# Shaping a minibinder against a cupin domain

The binder covers a largely hydrophobic surface on its target, a cupin type-2 domain-containing protein. Strands there present leucine, valine, isoleucine and tryptophan side chains beside a loop with neighbouring prolines. The binder is a 65-residue protein with three helices. All structures and binding effects described here are computed predictions, and none has been measured.

Target sequence: MAARTPLITRIRISAAHASEEFGMSCQRLIPWQSQEAADEPPIGAMACFLPAGTDSEPDCHDQDEVMVILSGSGTLRLAGEVTDFTVGDLLALPRNDEHVVSNPTGEPLSWISLYWPLHEPKGGPAA

Starting binder: NKKETIKKWFLIVLDIIVIVIMLNKGKFDFSEPMKKARKELEKMLDAGIIPTAKELMEIAEKYTQ

Co-folded model of the target and the binder:
């Protein structure tokens, strides 16, 4: 590596920079991890990774979500529906329905999740 | 202000969705679809309505046929 500050700014989207959430690896992209912002964005984004032959844990949140599939193929189970997807697909997930992402293939799966609001609203207990 | 910040970010999300849809169709002229989709989303946001993911996708699909 050069001894000087690099001329190229690089942000690597990689499972190696992810933390474990929901039975999968997720790397926060929005808010930007290396910034201290006084004004938080109203939406969040994460890069998510599922190894070959694995499923996420069930996830349910009071946030709307759009998945943008970056690599691989898999299935989304949500509210009893199962949808296949592949690279380049967009999936809209309504809030408050449990979902599971599955990678039944022999290749890694990755996607970007865009979700809102940034912080899950605090809900009361189910009546 | 916070209303303008919310508007800017949701328009960015919409732009991403429009671009992905258009690229998947092999189309590279995003300007008219994006302009029309943004106008519809701006009306919702100006009224204080945050779209669901389904509504946002539907707006994008409407103008990208």
């Amino acid at each position: 590596m050069a001894a000087r500050t690099p001329l190229i700014t690089r942000i690597r989207i990689s499972a190696a920079h992810a933390s474990e959430e929901f039975g999968m690896s997720c790397q926060r992209l929005i808010p930007w991890q290396s910034q201290e912002a006084a004004d938080e964005p109203p939406i969040g984004a994460m890069a998510c990774f599922l190894p070959a032959g694995t499923d996420s844990e069930p996830d349910c949140h009071d946030q709307d979500e759009v998945m943008v599939i970056l690599s691989g193929s898999g299935t989304l189970r949500l509210a009893g529906e199962v949808t296949d997807f592949t690279v380049g697909d967009l999936l809209a997930l309504p809030r408050n329905d449990e979902h599971v992402v599955s990678n039944p293939t022999g290749e890694p799966l990755s996607w970007i999740s865009l979700y809102w609001p940034l912080h899950e609203p605090k809900g009361g207990p189910a009546a | 202000n916070k209303k303008e910040t919310i508007k800017k970010w949701f328009l960015i999300v919409l732009d991403i969705i429009v671009i992905v849809i258009m690229l998947n169709k092999g189309k590279f002229d995003f300007s008219e679809p994006m302009k029309k989709a943004r106008k519809e989303l701006e009306k919702m946001l100006d009224a204080g309505i945050i779209p669901t993911a389904k509504e946002l996708m539907e707006i994008a699909e409407k103008y990208t046929q």

Each mutant is made from, and compared with, the best design so far, called the parent. Residues belong to the binder unless identified as the target's.

## 1. W9Q/V13I/M57I

W9 rests against target I30, P41, P42 and I43, V13 meets target I43, and M57 covers target L90, L91 and A92. How does W9Q/V13I/M57I alter recognition of the target?

Predicted recognition worsens sharply, and no reliable binding mode emerges. Replacing a broad aromatic ring with polar glutamine may leave the target loop poorly covered, though the other changes could contribute.

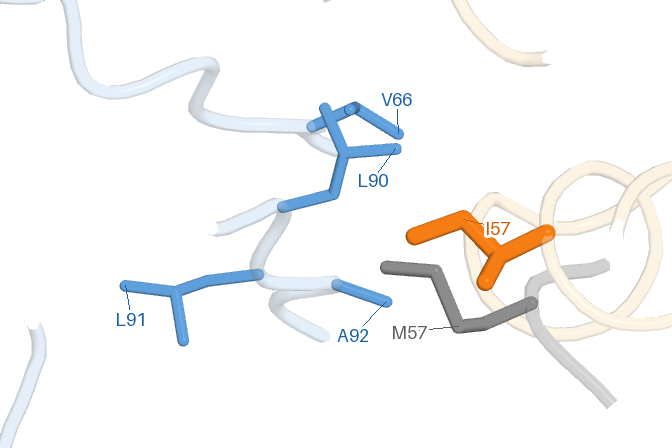
M57I is shown beside target V66, L90, L91 and A92, with the old side chain gray, the new one orange and target residues blue. The close-ups each come from a single predicted structure, whose polar contacts are dashed; only those that persist from model to model count as bonds in the text.

## 2. W9V/K54R/L56W

W9 covers the target's proline loop, K54 grazes target A92, and L56 leans on target W116. What happens to binding in W9V/K54R/L56W?

It likely falls steeply, with the binder's placement left uncertain. Valine may be too short to replace the ring at position 9, and tryptophan at 56 may crowd target W116.

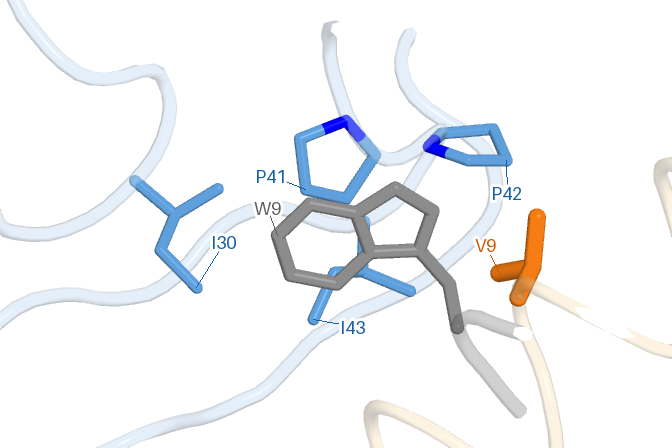
W9V is shown with target I30, P41, P42 and I43.

## 3. F10K/I50L/K54S

F10 lies against target I43 and W116, while I50 and K54 only brush target W116 and A92, respectively. Is F10K/I50L/K54S a worse binder than the parent?

Yes, it is predicted to bind far worse, without a well-defined complex. One plausible cost is putting lysine's charge between hydrophobic target side chains.

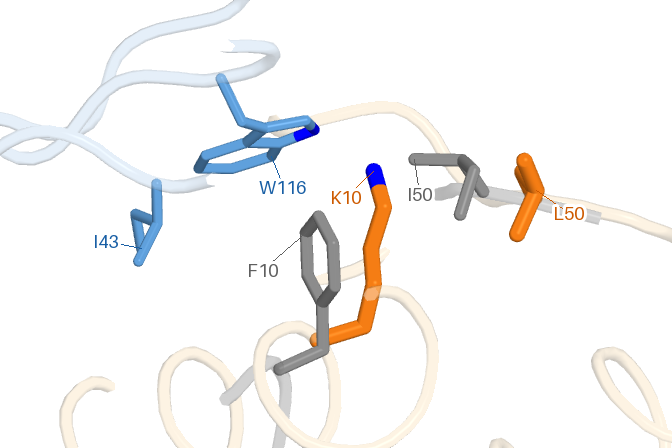
F10K and I50L are shown with target I43 and W116.

## 4. F10V/N24T/P51H

F10 contacts target I43 and W116. N24 hydrogen-bonds to the backbone of target G88, and the backbone of P51 to target W116. Does F10V/N24T/P51H strengthen binding?

No, predicted binding is much weaker, and the binder cannot be placed reliably. Valine offers less surface, threonine may not reach the target backbone, and losing proline may loosen the binder's loop.

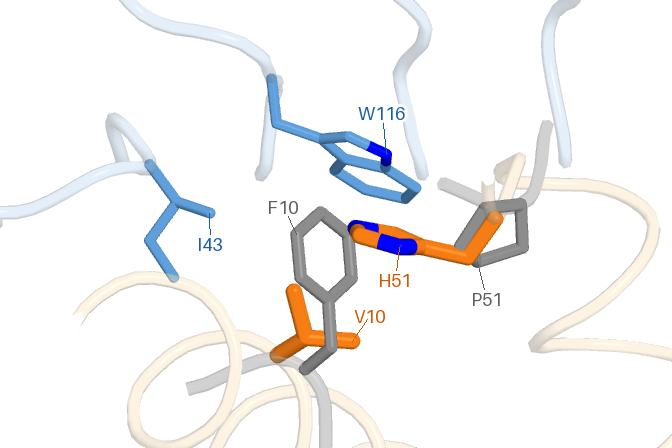
F10V and P51H are shown with target I43 and W116.

## 5. W9F/V13I/M44K

W9 and V13 both meet target I43, with W9 extending over the neighbouring prolines. M44, in helix 2, has no lasting target contact. How does W9F/V13I/M44K alter recognition?

It is predicted to worsen greatly, leaving no dependable interface. A smaller ring may cover the target loop less well, or lysine at 44 may disturb the binder's own fold.

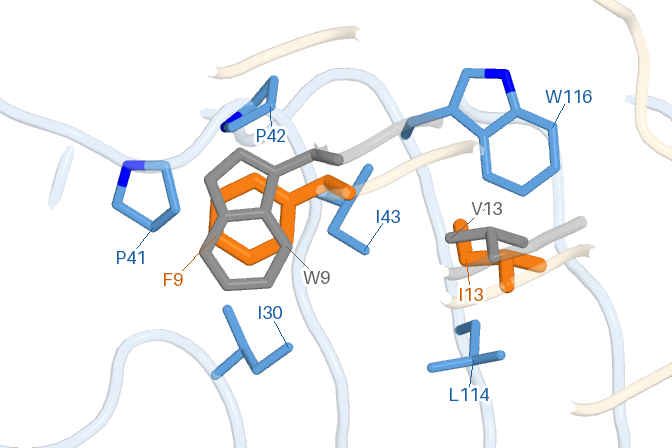
W9F and V13I are shown with target I30, P41, P42, I43, L114 and W116.

## 6. F10W/V20I/L56M

F10 and L56 both press against target W116, and V20 touches target L90. What happens to binding in F10W/V20I/L56M?

It likely drops a long way, and the bound arrangement becomes unclear. All the replacements are hydrophobic, which suggests that shape matters here as well as chemistry.

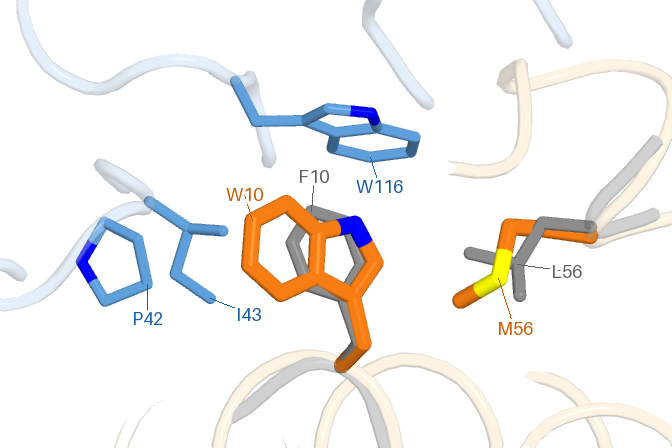
F10W and L56M are shown with target P42, I43 and W116.

## 7. W9Y/K54H

W9 spans target I30, P41, P42 and I43, while K54 skims target A92. Does W9Y/K54H bind worse than the parent?

No, it is predicted to bind better and becomes the new parent. Y9 covers the same target residues, H54 remains marginal, and I17 loses contact with target V66. These contacts do not explain the gain. Tyrosine's ring and polar tip may suit the loop, but H54 could also contribute.

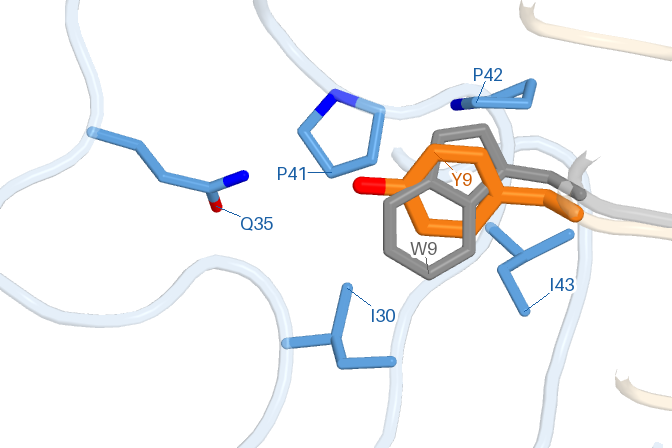
W9Y is shown with target I30, Q35, P41, P42 and I43.

## 8. T5Y/Y9L/I50M

Y9 now covers the target's proline loop, while T5 lightly touches target P42 and I50 grazes target W116. Does T5Y/Y9L/I50M strengthen binding?

No, computed binding is far weaker, with no trustworthy placement. Leucine is hydrophobic but lacks the flat aromatic face that often stacks well on proline, which may account for part of the loss.

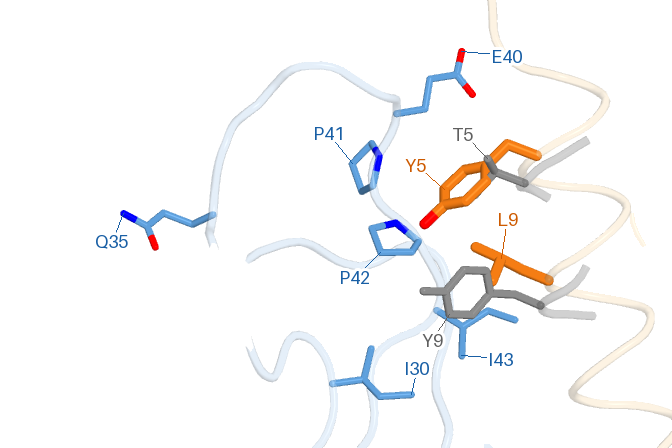
Y9L and T5Y are shown with target I30, Q35 and E40 through I43.

## 9. Y9W/L23I/M57I

Y9 sits on target I30 and the proline loop, M57 meets target L90 and A92, and L23 makes no persistent target contact. How does Y9W/L23I/M57I affect recognition?

Predicted recognition worsens. W9 keeps the same partners, V13 gains contact with target I43, and I57 touches target V66 and A92 but leaves target L90. This fits a preference for tyrosine at 9, for flexible methionine at 57, or both.

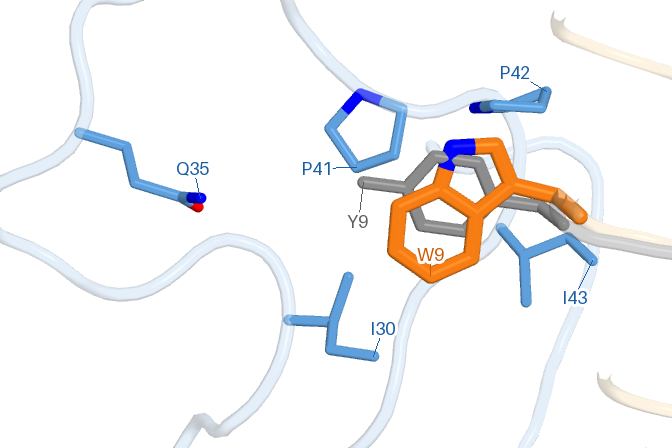
Y9W is shown with target I30, Q35, P41, P42 and I43.

## 10. I6T/Y9F/M57I

I6 and Y9 both rest on target P42, and M57 lies across target L90 and A92. What becomes of binding in I6T/Y9F/M57I?

It likely declines sharply, and the complex is poorly defined. Phenylalanine lacks only tyrosine's hydroxyl, so that group may matter, but the changes at 6 and 57 also alter interface side chains.

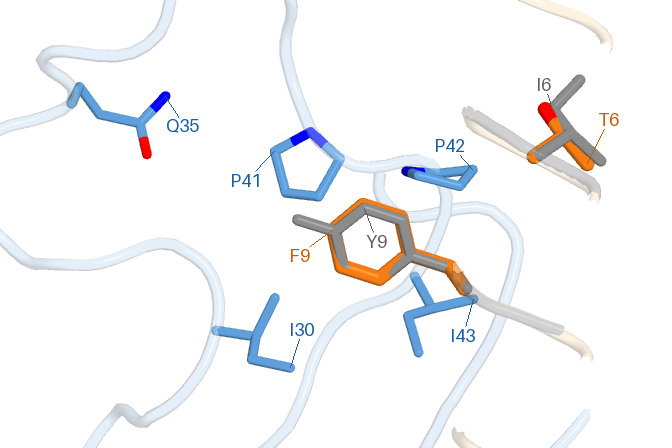
Y9F and I6T are shown with target I30, Q35, P41, P42 and I43.

## 11. Y9F/F10Y/A53L

Y9 and F10 share target I43. A53, in helix 3, nestles among target D64, A92 and W116, its backbone hydrogen-bonded to that aspartate. Is Y9F/F10Y/A53L a poorer binder than the parent?

Yes, it is predicted to be far poorer and has no convincing binding mode. Leucine may overfill alanine's space, although both altered rings could also be costly.

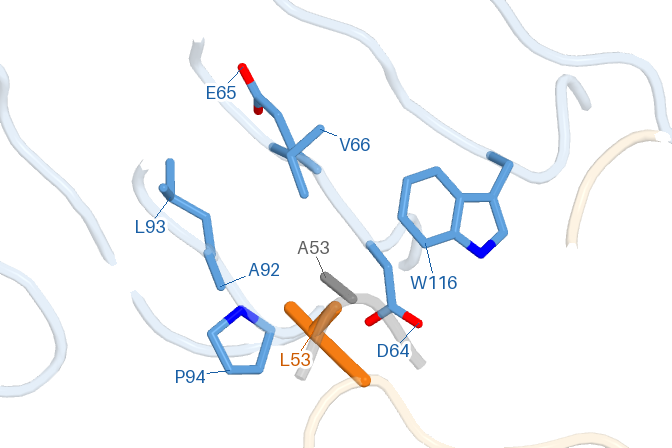
A53L is shown among target residues including D64, V66, A92 and W116.

## 12. I21V/A53W

I21 contacts target L90, and A53 sits among target D64, A92 and W116. Does I21V/A53W tighten binding?

No, modelled binding weakens greatly, leaving the interface unresolved. As with leucine, a bulky residue at 53 may hold helix 3 away from the target. Shortening I21 may add to the loss.

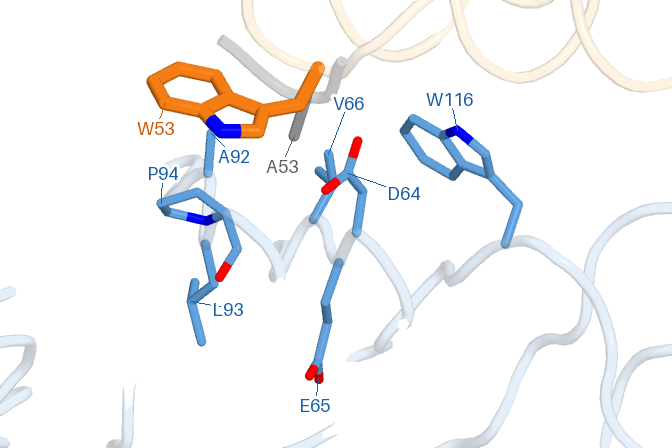
A53W is shown among target residues including D64, V66, A92 and W116.

## 13. F10I/T52D

F10 bridges target I43 and W116, while loop residue T52 brushes target D64 and W116. How does F10I/T52D change recognition?

It is expected to worsen markedly, and no reliable complex is found. Branched isoleucine may fit poorly in the ring's place, and the new aspartate may repel target D64.

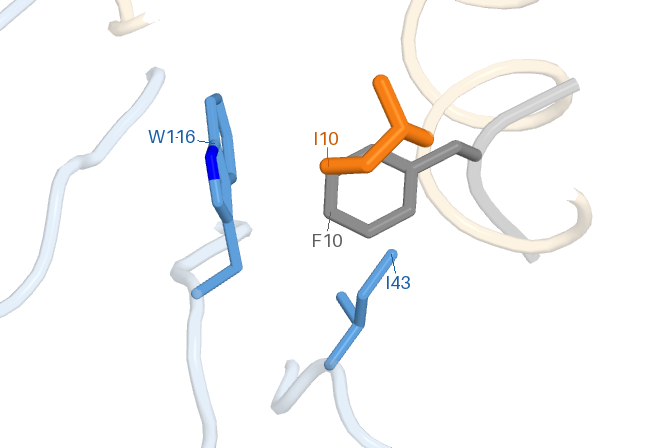
F10I is shown with target I43 and W116.

## 14. N1S/I6T

N1, at the chain's start, has no stable target partner, whereas I6 rests on target P42. What happens to binding in N1S/I6T?

It likely goes down. T6 only grazes target P42, and S1 stays out of the interface. The smaller, more polar side chain at 6 is therefore the likelier cause.

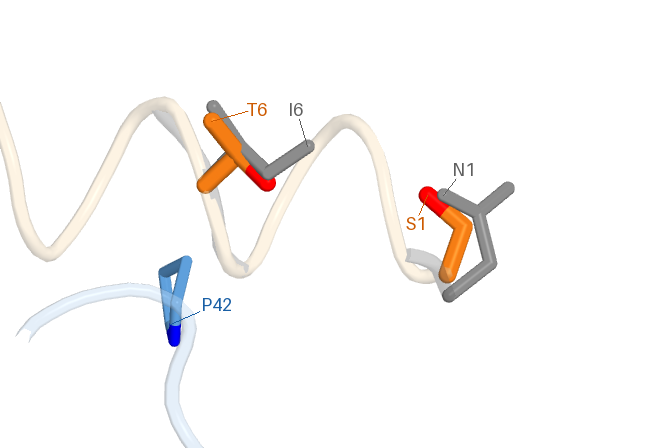
I6T and N1S are shown with target P42.

## 15. V20R/T52S/H54F

V20 touches target L90. T52 lies at the fringe of target D64 and W116, and H54 just reaches target A92. Is V20R/T52S/H54F a worse binder than the parent?

No, it is predicted to bind better, and all three changes carry forward. R20 stretches across target V68, G88 and L90 and hydrogen-bonds to the glycine's backbone. S52 and F54 remain peripheral, while M57 loses contact with target A92. Arginine's long aliphatic stem and polar tip plausibly help, though its effect is not isolated.

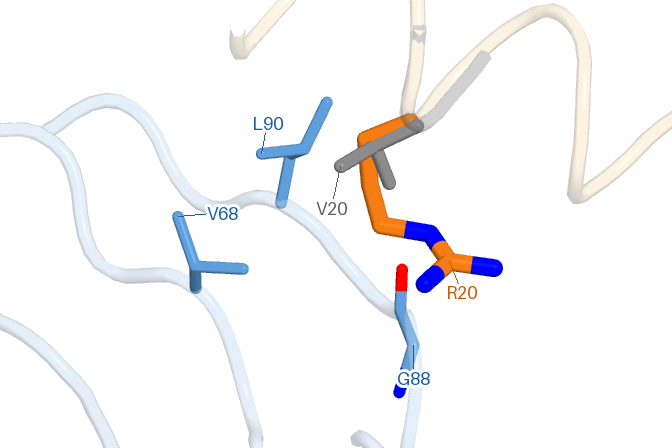
V20R is shown with target V68, G88 and L90.

## 16. F10Q/I21S/F54S

F10 lies on target I43 and W116, I21 meets target L90, and F54 skims target A92. Does F10Q/I21S/F54S strengthen binding?

No, predicted binding is much weaker, and the binder's position is uncertain. Polar replacements at 10 and 21 probably cover these hydrophobic target patches poorly.

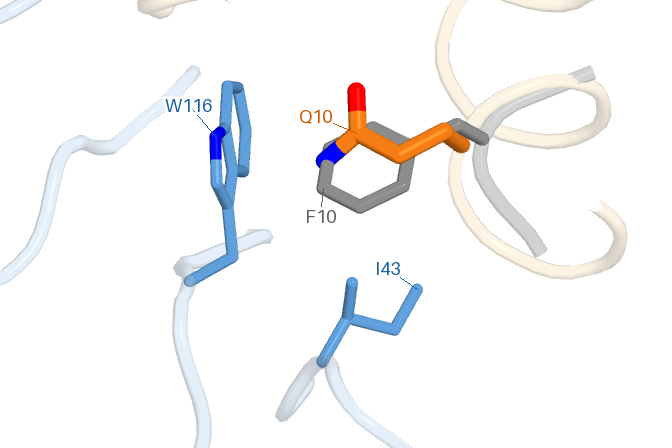
F10Q is shown with target I43 and W116.

## 17. R20P/I50M/P51R

R20 covers target V68, G88 and L90. I50 brushes target W116, to which the P51 backbone hydrogen-bonds. How does R20P/I50M/P51R alter recognition?

Computed recognition deteriorates severely, with no clear bound arrangement. Proline lacks the backbone NH that supports a helix and may distort helix 1, while removing P51 may relax the binder's loop.

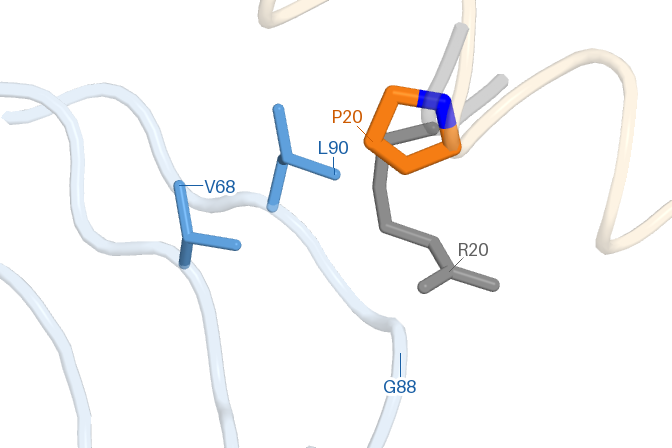
R20P is shown with target V68, G88 and L90.

## 18. T5W/R20V

T5 makes only glancing contact with target D39 and P42, and R20 spans target V68, G88 and L90. What happens to binding in T5W/R20V?

It likely falls a great deal. W5 settles against target E40, P41 and P42, and M57 regains target A92. However, V20 reaches only target L90, and Y9 loses target I30. The added contacts apparently cannot offset losing arginine's reach, disturbing Y9, or both.

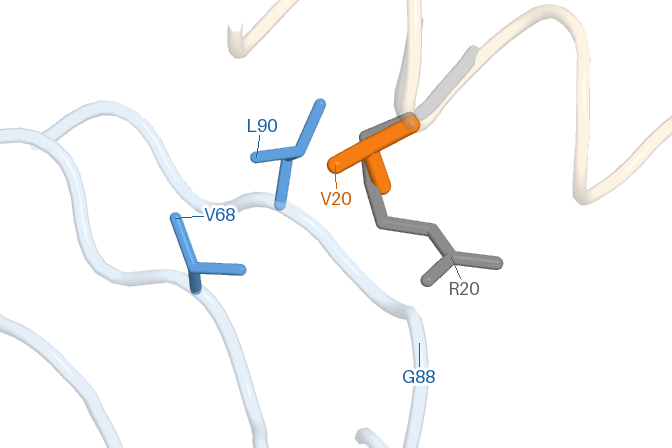
R20V is shown with target V68, G88 and L90.

## 19. I12L/M34K/S52T

I12 in helix 1 and M34 in helix 2 have no consistent target contacts, while S52 grazes target D64 and W116. Does I12L/M34K/S52T bind worse than the parent?

No, it is predicted to bind better, and the changes are kept. L12 and K34 stay outside the interface, and T52 remains marginal. I16 gains contact with target L114, while R20 loses its hydrogen bond to target G88. An indirect adjustment of helix 1 is possible, but the contacts single out no change as the cause.

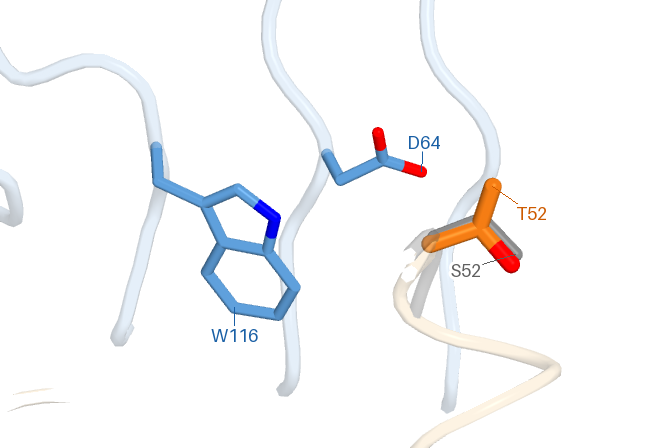
S52T is shown with target D64 and W116.

## What this target wants from a binder

Mutant 19 is the best design overall and is predicted to bind far better than the start. It carries W9Y/I12L/V20R/M34K/K54F, with position 52 back to threonine.

Final binder: NKKETIKKYFLLVLDIIVIRIMLNKGKFDFSEPKKKARKELEKMLDAGIIPTAFELMEIAEKYTQ

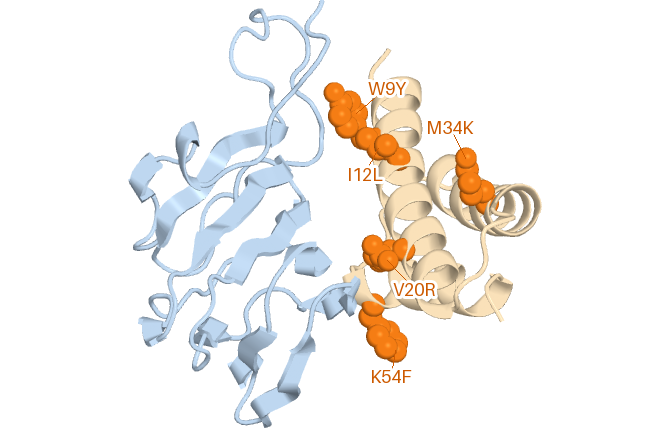
The final complex is shown with the target pale blue, the binder pale orange and side chains that differ from the start as orange spheres.

Every mutant combines changes, so preferences at single positions are inferences. At the target's proline loop, the predictions favor hydrophobic isoleucine at 6 and an aromatic ring with a polar group at 9, preferably tyrosine, with tryptophan also accommodated. They favor phenylalanine at 10 against target I43 and W116, since every mutant replacing it fares far worse, even with another aromatic residue.

Along the target's strands, the predictions favor hydrophobic I16, I17 and I21 against target L114, V66 and L90, respectively. Arginine suits position 20, perhaps more for its reach than for a hydrogen bond that the final design lacks. Polar N24 supplies a hydrogen bond to the backbone of target G88.

In the binder's loop and helix 3, the favored design keeps P51 and a small A53, whose backbones bond to target W116 and D64. Hydrophobic L56 covers target W116, and M57 covers target L90 and A92.

The predictions argue against non-aromatic residues or phenylalanine at 9, polar residues at 6, 10 and 21, proline at 20, bulk at 53 and isoleucine at 57.